# Reading the interface between a minibinder and XerC

The target is the tyrosine recombinase XerC from the Bacillus cereus group. Its site is mostly helical and joins a hydrophobic stretch near the N-terminus to a C-terminal region of aromatic, aliphatic and charged side chains.

Target sequence: MIGSICLYLIKCYFYRNVMAKIEIHKDKETLNARAKRMRSKIFHNDDDQEFLNYVKYEHEKSLTKHQLFYFLRDKDRDVAILSLFLGSGIRVSELADLRMEDINLKERLIDVIRKGNKEDSVWITPIALNDLEKYMEIRDNKYAPGKELKNVFLSKYKHTAQPFSVRAIQDIVEKYTKVLWQENVSS

Starting minibinder, 64 residues: MSRKLTEEDKKLLIKLGESFKAYVEEKKNNPDNDDDKLKKLKKEANFYFEQFLKLLRKLMEDDQ

Structure prediction before any mutation:
């Protein structure tokens, strides 16, 4: 789905850069053996975790005081969105429509309604579950939804909690993709 | 159903990776380099990155 496509594009970007460095040393047989081991490690979930770890632990180090305030305000939500998107492969619309009752923490499942009103359940990774739980622990305190607002992911607009839109999710994915690019392509 | 990358999309990703590598290598390997060469490499890398972002947005939108 859309999460898998984003992951594939991000992995292609980082995989290509690492492979180009390895090929510089192809003249020696011991370097070729080393390159094969490096390739195997790169094809694991390391690129997904590297992207998420940058957002979780590194991005804040480059922010001004003003930027840091806004980043930390919504960090747990944004991390949960990215982690679930990458970890489950659900559609952006299904992520936006996700309700609190759709989450089964015990079984690590989320319920989604696919195209054509078909119900489905999607397993989520332990990492995505942990990131989602961190957001859910602070959701009500930080966003103050009324009892009728069941959407998992929220924003505040003019002091009122609103559902997080499909467009907003796309913007979050693009924002942190740009952030990672800027880290690697500095002025 | 997952969408597959077209051959044109794969060519874009290769060009993005190559332009990024050229920029990074020039930045690291040449402390005496003129700023114009580095600016040209950065401009090229950013050009392919902007096309990558368009591809990324399109793929997210096509998942309807």
């Amino acid at each position: 789905m859309i999460g898998s496509i984003c992951l594939y594009l991000i992995k292609c970007y980082f995989y290509r850069n690492v492979m180009a460095k390895i090929e510089i040393h192809k003249d020696k047989e011991t370097l070729n053996a080393r390159a094969k081991r490096m390739r195997s490690k790169i094809f694991h979930n390391d690129d997904d975790q590297e992207f998420l770890n940058y957002v979780k632990y590194e991005h804040e180090k480059s922010l001004t005081k003003h930027q840091l305030f806004y980043f930390l305000r919504d960090k747990d939500r944004d991390v949960a969105i990215l982690s679930l998107f990458l970890g489950s492969g659900i559609r952006v619309s299904e992520l936006a429509d996700l309700r609190m009752e759709d989450i089964n923490l015990k079984e690590r499942l989320i319920d989604v309604i696919r195209k054509g009103n078909k119900e489905d359940s999607v397993w989520i990774t332990p990492i995505a579950l942990n990131d989602l739980e961190k957001y859910m622990e602070i959701r009500d305190n930080k966003y103050a939804p009324g009892k009728e607002l069941k959407n998992v992911f929220l924003s505040k607009y003019k002091h009122t909690a609103q559902p997080f839109s499909v467009r907003a999710i796309q913007d979050i994915v693009e924002k942190y993709t740009k952030v990672l690019w800027q880290e690697n392509v500095s002025s | 159903m997952s969408r597959k990358l077209t051959e044109e999309d794969k060519k874009l990703l290769i060009k993005l990776g190559e332009s990024f590598k050229a920029y990074v290598e020039e930045k690291k390997n040449n402390p005496d380099n003129d700023d114009d060469k580095l600016k040209k490499l950065k401009k090229e890398a950013n050009f392919y990155f902007e096309q990558f972002l368009k591809l990324l947005r399109k793929l997210m939108e096509d998942d309807q």

Both binder helices face the site. Binder Leu16, Phe20, Ala45, Asn46 and Phe49 surround target Trp181, while binder Leu53, Leu56, Arg57 and Met60 follow the target helix from Lys178 back to Gln170.

All structures and outcomes here are computed predictions, which real binding may not follow. Each variant is built on and compared with the incumbent, the best design so far, and every replacement is in the binder.

## p.Phe20Tyr

Binder Phe20, in the first helix, lies against target Trp181, Asn184 and Val185. What does adding a hydroxyl do?

The prediction is essentially unchanged, and the starting design remains the incumbent. Tyrosine keeps those neighbours, reaches target Ile2 and hydrogen-bonds to Asn184 as the binder repositions. Extra contacts need not add up to an advantage.

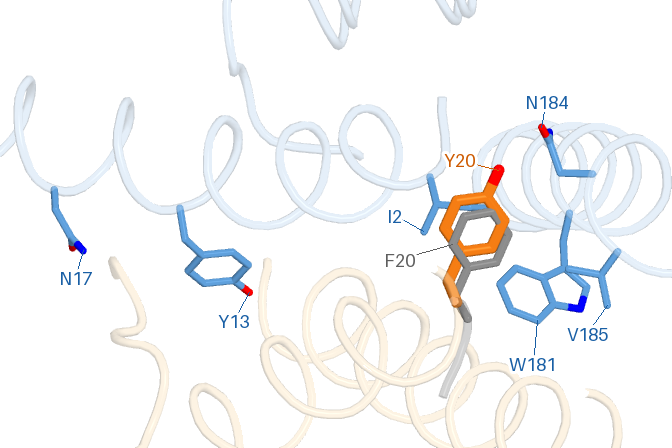
The p.Phe20Tyr replacement, with the old side chain gray, the new one orange, and target residues including Ile2, Trp181 and Asn184 blue. Dashes in these pictures mark polar contacts in a single prediction; the discussion ignores those that don't recur across predictions.

## p.Leu13Ile + p.Met60Gly

Binder Leu13 grazes target Leu9, while Met60, in the second helix, rests on target Gln170 and Val173. How do isoleucine and glycine fare?

This variant is a far poorer predicted binder. Ile13 meets target Ile10, but Gly60 hardly reaches the target, and binder Arg57 stops packing against target Gln170. Glycine removes a hydrophobic side chain and tends to loosen helices, making it the likelier cause, though the replacements are not separated.

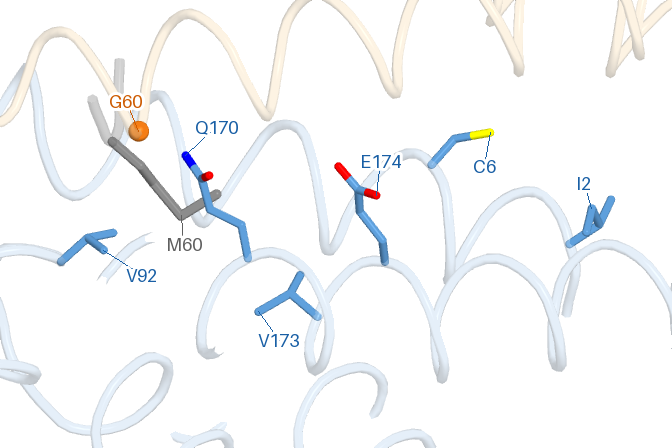
The p.Met60Gly replacement with target Val92, Gln170, Val173 and Glu174.

## p.Leu16Phe + p.Glu25Arg

In the first helix, Leu16 touches target Trp181 and Glu25 has no lasting partner on the target. What follows from an aromatic ring and a charge reversal?

The variant draws level in the prediction and is not kept. Phe16 retains target Trp181 and adds Cys6, while Arg25 stays out of contact. Position 16 appears to accommodate either hydrophobic side chain.

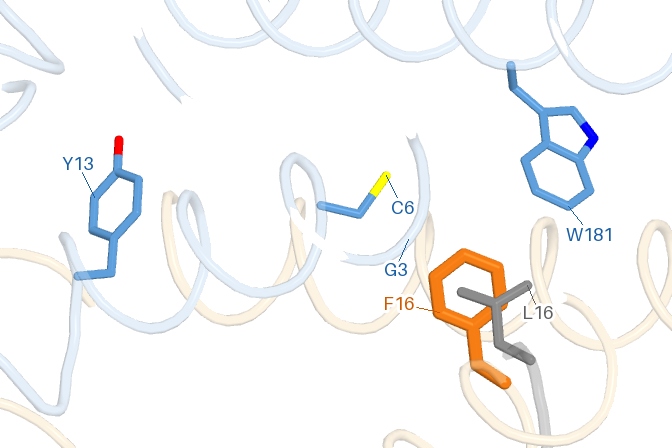
The p.Leu16Phe replacement with target Gly3, Cys6, Tyr13 and Trp181.

## p.Phe20Leu

What happens when the ring of binder Phe20, beside target Trp181, Asn184 and Val185, gives way to an aliphatic side chain?

Expected affinity stays about the same, so phenylalanine remains. Leucine holds target Trp181 and trades the other contacts for Ile2, while binder Leu56 and Met60 gain target Tyr13. An aromatic ring seems dispensable here.

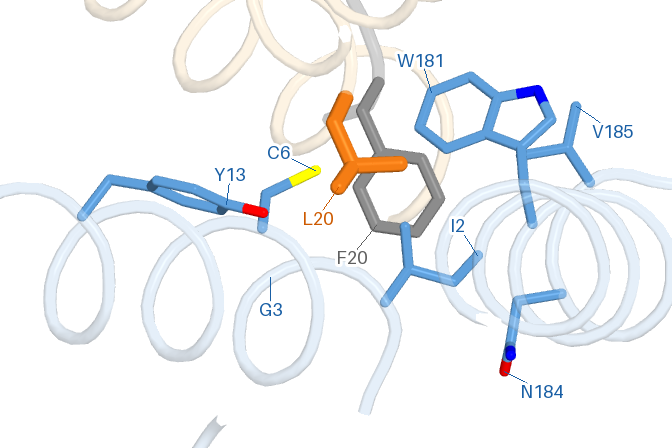
The p.Phe20Leu replacement with target Ile2, Trp181, Asn184 and Val185.

## p.Phe20Asn

Binder Phe20 offers a nonpolar face to target Trp181, Asn184 and Val185. How does a small, polar amide compare?

The prediction is another tie, leaving the incumbent in place. Asparagine still touches target Trp181 and hydrogen-bonds to Asn184, which may offset the lost packing.

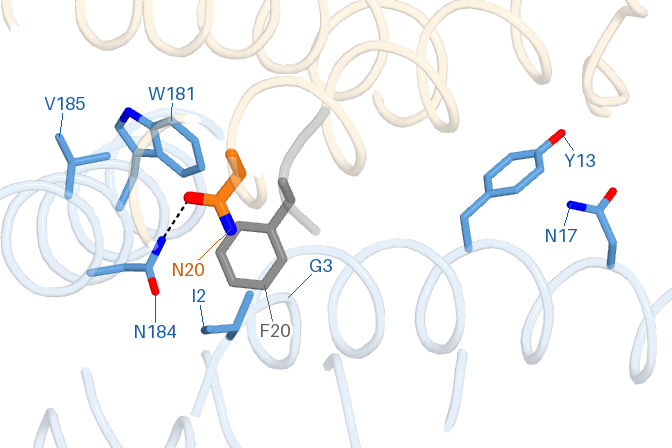
The p.Phe20Asn replacement with target Trp181, Asn184 and Val185.

## p.Gly17Asp

Gly17, in the binder's first helix, makes no persistent contact with the target. Does an acidic side chain here matter?

It makes little predicted difference and is not adopted. Asp17 also finds no partner, which probably explains the tolerance, although binder Lys42 slips away from target Val185.

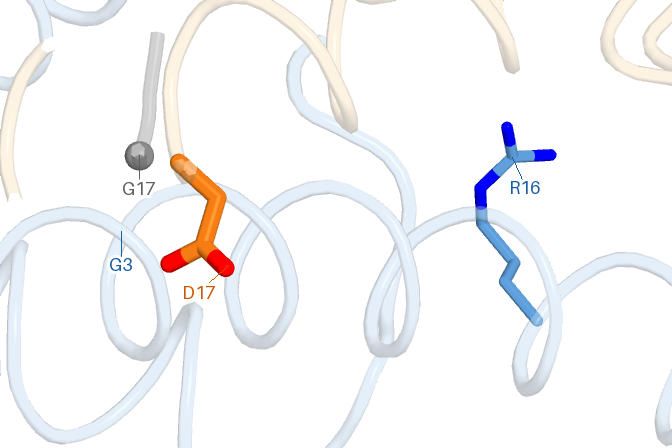
The p.Gly17Asp replacement with target Gly3 and Arg16.

## p.Ser2Tyr + p.Leu5Phe

In the binder's N-terminal loop, Ser2 has no regular partner and Leu5 touches target Leu9. What do two aromatic residues bring?

Predicted binding is much the same, and the incumbent stands. Tyr2 meets target Asn17, and Phe5 lies against target Phe14 instead of Leu9. Contacts from a potentially mobile loop may be worth little.

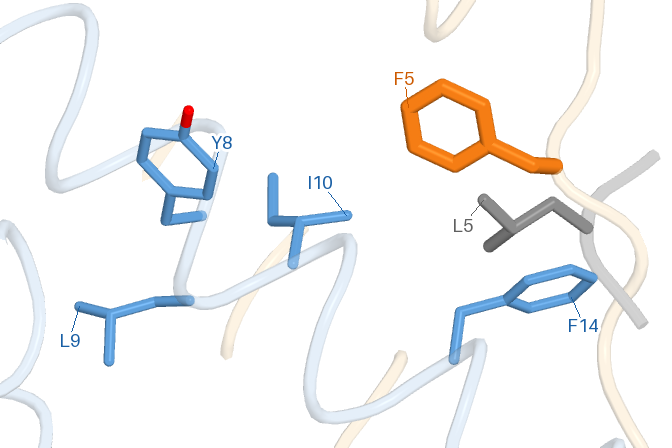
The p.Leu5Phe replacement with target Tyr8, Leu9, Ile10 and Phe14.

## p.Phe20Asp + p.Gln64Met

Binder Phe20 covers target Trp181, Asn184 and Val185, while the terminal Gln64 brushes target Arg91. How do aspartate and methionine perform?

Together they are expected to reduce affinity. Asp20 keeps target Trp181 and hydrogen-bonds to the backbone of target Gly3, and Met64 reaches target Ser93 and Val166. Since the similarly sized asparagine is tolerated at position 20, partly burying a charge is a plausible cost, but Met64 may contribute.

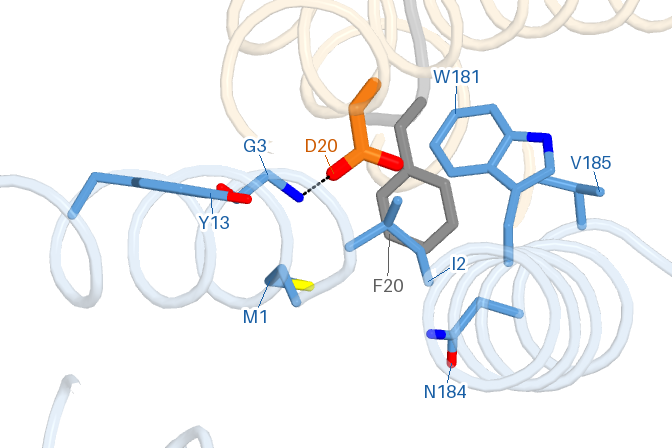
The p.Phe20Asp replacement with target Gly3, Trp181, Asn184 and Val185.

## p.Leu55Phe

Leu55 sits in the binder's second helix without consistently touching the target. What does a larger hydrophobic residue change?

The variant finishes about even in the prediction, so leucine stays. Phe55 does not engage the target either, suggesting that the added bulk lies outside the interface.

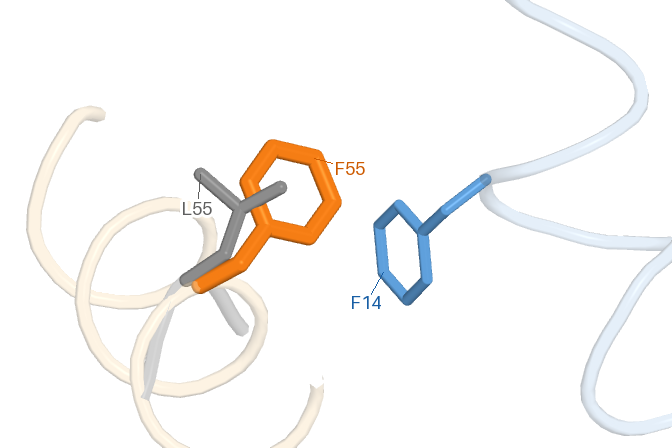
The p.Leu55Phe replacement with target Phe14, the old binder overlaid on the new pose.

## p.Leu53Lys

Leu53, in the second helix, nestles against target Thr177 and Lys178. How does a long, positively charged side chain do there?

It comes out far behind in the prediction. Lys53 holds neither contact, and binder Arg57 loses its packing against target Gln170. Leucine probably covers the threonine methyl group and the hydrocarbon stem of target Lys178, whereas a second lysine prefers water and may be repelled.

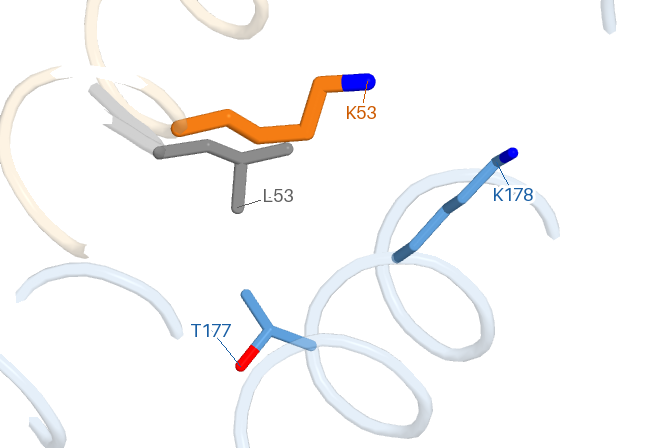
The p.Leu53Lys replacement with target Thr177 and Lys178.

## p.Val24Lys

Binder Val24, a helical turn beyond Phe20, has no stable contact with the target. What is the effect of lysine here?

The variant is a better predicted binder and becomes the incumbent. Lys24 hydrogen-bonds to the backbone of target Asn184, and binder Leu13, Phe52 and Asp63 gain target Ile10, Cys6 and Tyr13, respectively. Lysine likely helps by reaching a carbonyl with a donor group that valine lacks, and it generally suits helices better.

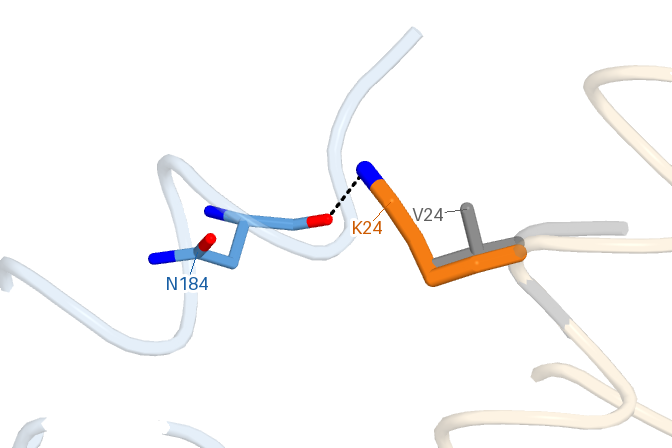
The p.Val24Lys replacement with target Asn184.

## p.Arg3Met + p.Phe49Val

In the incumbent, loop residue Arg3 is unengaged, while Phe49 in the second helix spans target Cys6, Thr177, Lys178 and Trp181. Where do methionine and valine leave the design?

The pair is expected to reduce affinity sharply. Met3 remains unengaged and Val49 keeps only target Trp181. A new salt bridge from binder Glu50 to target Lys178 does not rescue the variant. Losing the central ring is the probable cause, though it is not tested alone.

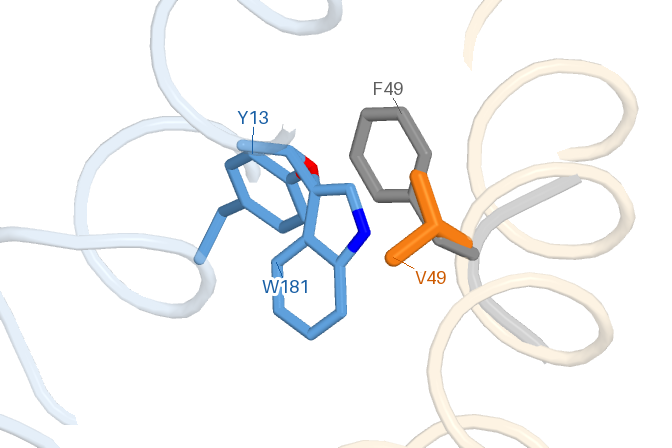
The p.Phe49Val replacement with target Tyr13 and Trp181, the old binder overlaid on the new pose.

## p.Lys42Arg + p.Leu56Ala

Along the second helix, Lys42 touches target Val185 and Leu56 touches target Thr177. What comes of exchanging one base for another and shortening the leucine?

The result is a poorer predicted binder. Arg42 keeps target Val185, but Ala56 meets target Tyr13 in place of Thr177. Binder Leu53 also loses that threonine, and Arg57 loses its hydrogen bond to target Gln170. Leu56 may help seat this stretch of helix, although an effect of Arg42 cannot be excluded.

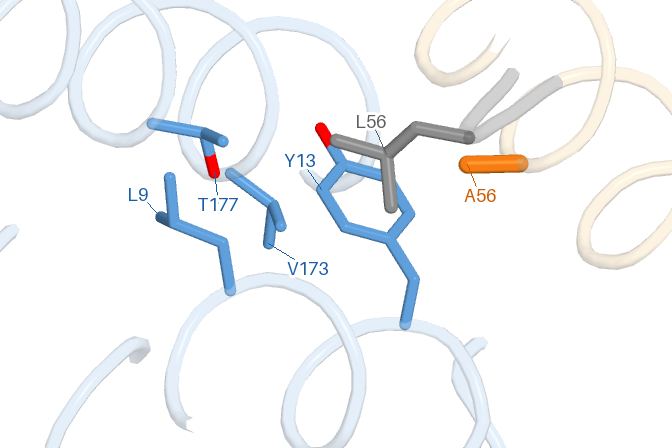
The p.Leu56Ala replacement with target Leu9, Tyr13, Val173 and Thr177.

## p.Lys4Pro + p.Leu59Met

Binder loop residue Lys4 has no settled target partner, and Leu59, in the second helix, leans on target Tyr13. How do proline and methionine compare?

They come out ahead in the prediction and join Lys24 in the new incumbent. Neither holds a target contact, so direct interactions do not explain the gain. As the binder resettles, its Lys27 hydrogen-bonds to the backbone of target Ser187 and its Met60 reaches target Phe85, while its Asp63 loses a salt bridge to target Arg91. The benefit may be indirect and cannot be assigned to either replacement.

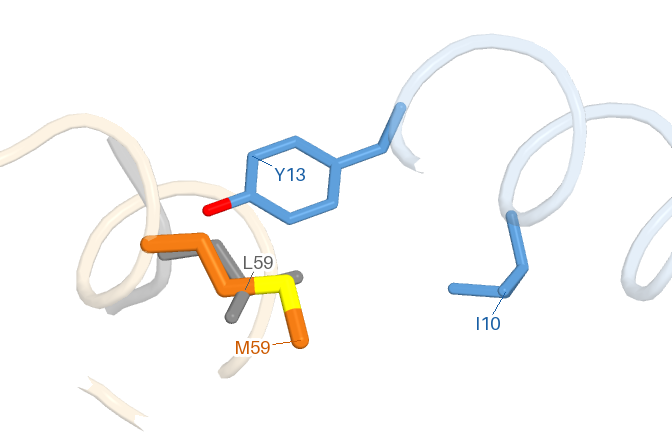
The p.Leu59Met replacement with target Ile10 and Tyr13.

## p.Phe49Tyr + p.Leu56Val

Binder Phe49 now contacts target Thr177, Lys178 and Trp181, and Leu56 shares that threonine. What do an added hydroxyl and a shorter, branched side chain do?

This variant falls far behind in the prediction. It yields no reliable bound arrangement, so new contacts cannot be described. The hydroxyl may be hard to bury, valine may fit the helix poorly, or both.

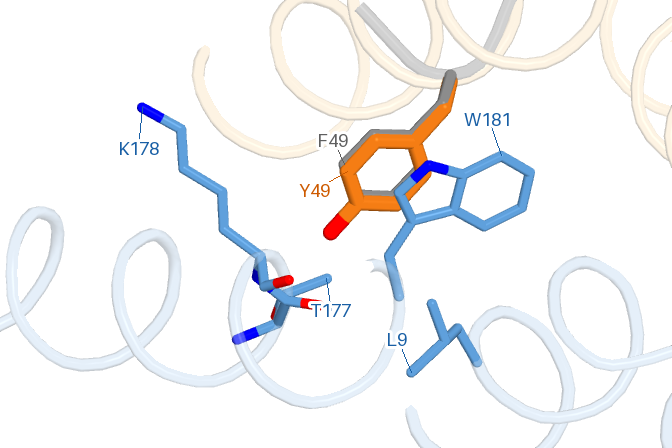
The p.Phe49Tyr replacement with target Leu9, Thr177, Lys178 and Trp181, the variant overlaid on the earlier design's pose.

## p.Phe52Glu

Phe52, in the second helix, sits against target Leu9 and Ile10. How does a carboxylate fare in its place?

Glutamate is expected to reduce affinity, and the incumbent stays. Glu52 keeps target Leu9 but loses Ile10, and new contacts from binder Arg3, Leu13 and Leu16 do not compensate. A charge is probably a poor match for this aliphatic patch.

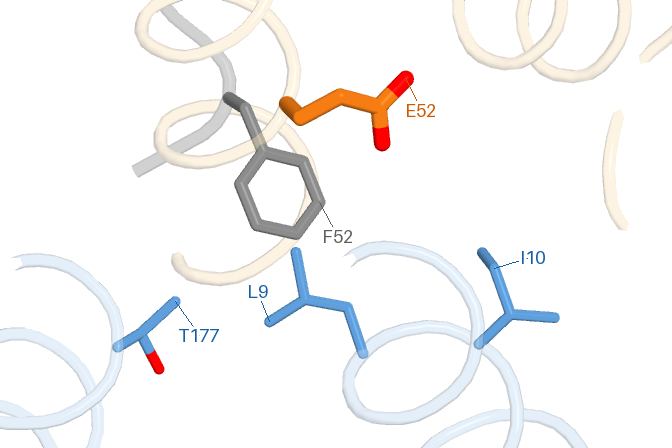
The p.Phe52Glu replacement with target Leu9, Ile10 and Thr177.

## p.Lys4Pro + p.Val24Lys + p.Leu59Met

The best design overall carries these three replacements. It is a better predicted binder than the start, and its interface is modelled with confidence.

Final sequence: MSRPLTEEDKKLLIKLGESFKAYKEEKKNNPDNDDDKLKKLKKEANFYFEQFLKLLRKMMEDDQ

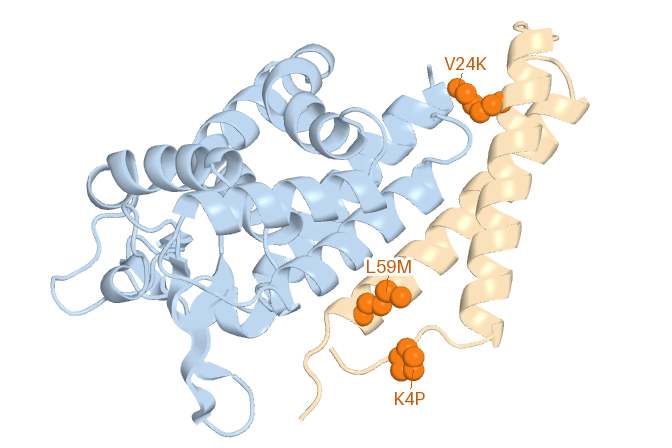
The whole final complex, with the target pale blue, the binder pale orange, and the side chains that differ from the start as orange spheres.

## What this target wants from a binder

The predictions favor a substantial hydrophobic face on the binder's second helix: Phe49 against target Thr177, Lys178 and Trp181, Phe52 against target Leu9 and Ile10, Leu53 and Leu56 around target Thr177, and Met60 among target Phe85, Val92, Gln170 and Val173. The evidence is clearest at positions 52 and 53, where single replacements by charged residues lower predicted binding. Smaller residues at 49, 56 and 60, and tyrosine at 49, also look best avoided, though each appears only in a paired change. Binder Asn46 and Arg57 add a hydrogen bond to target Trp181 and a salt bridge to target Glu174, respectively, but neither is varied.

On the first helix, the predictions favor lysine at 24, a long hydrogen-bond donor that joins Tyr23 and Lys27 in holding the target's C-terminal backbone. Binder position 16 accepts leucine or phenylalanine, and position 20 accepts several neutral side chains, while aspartate there is suspect. Pro4 and Met59 are favored as a pair, whereas extra aromatic bulk at binder positions 2, 5 and 55 brings no predicted gain.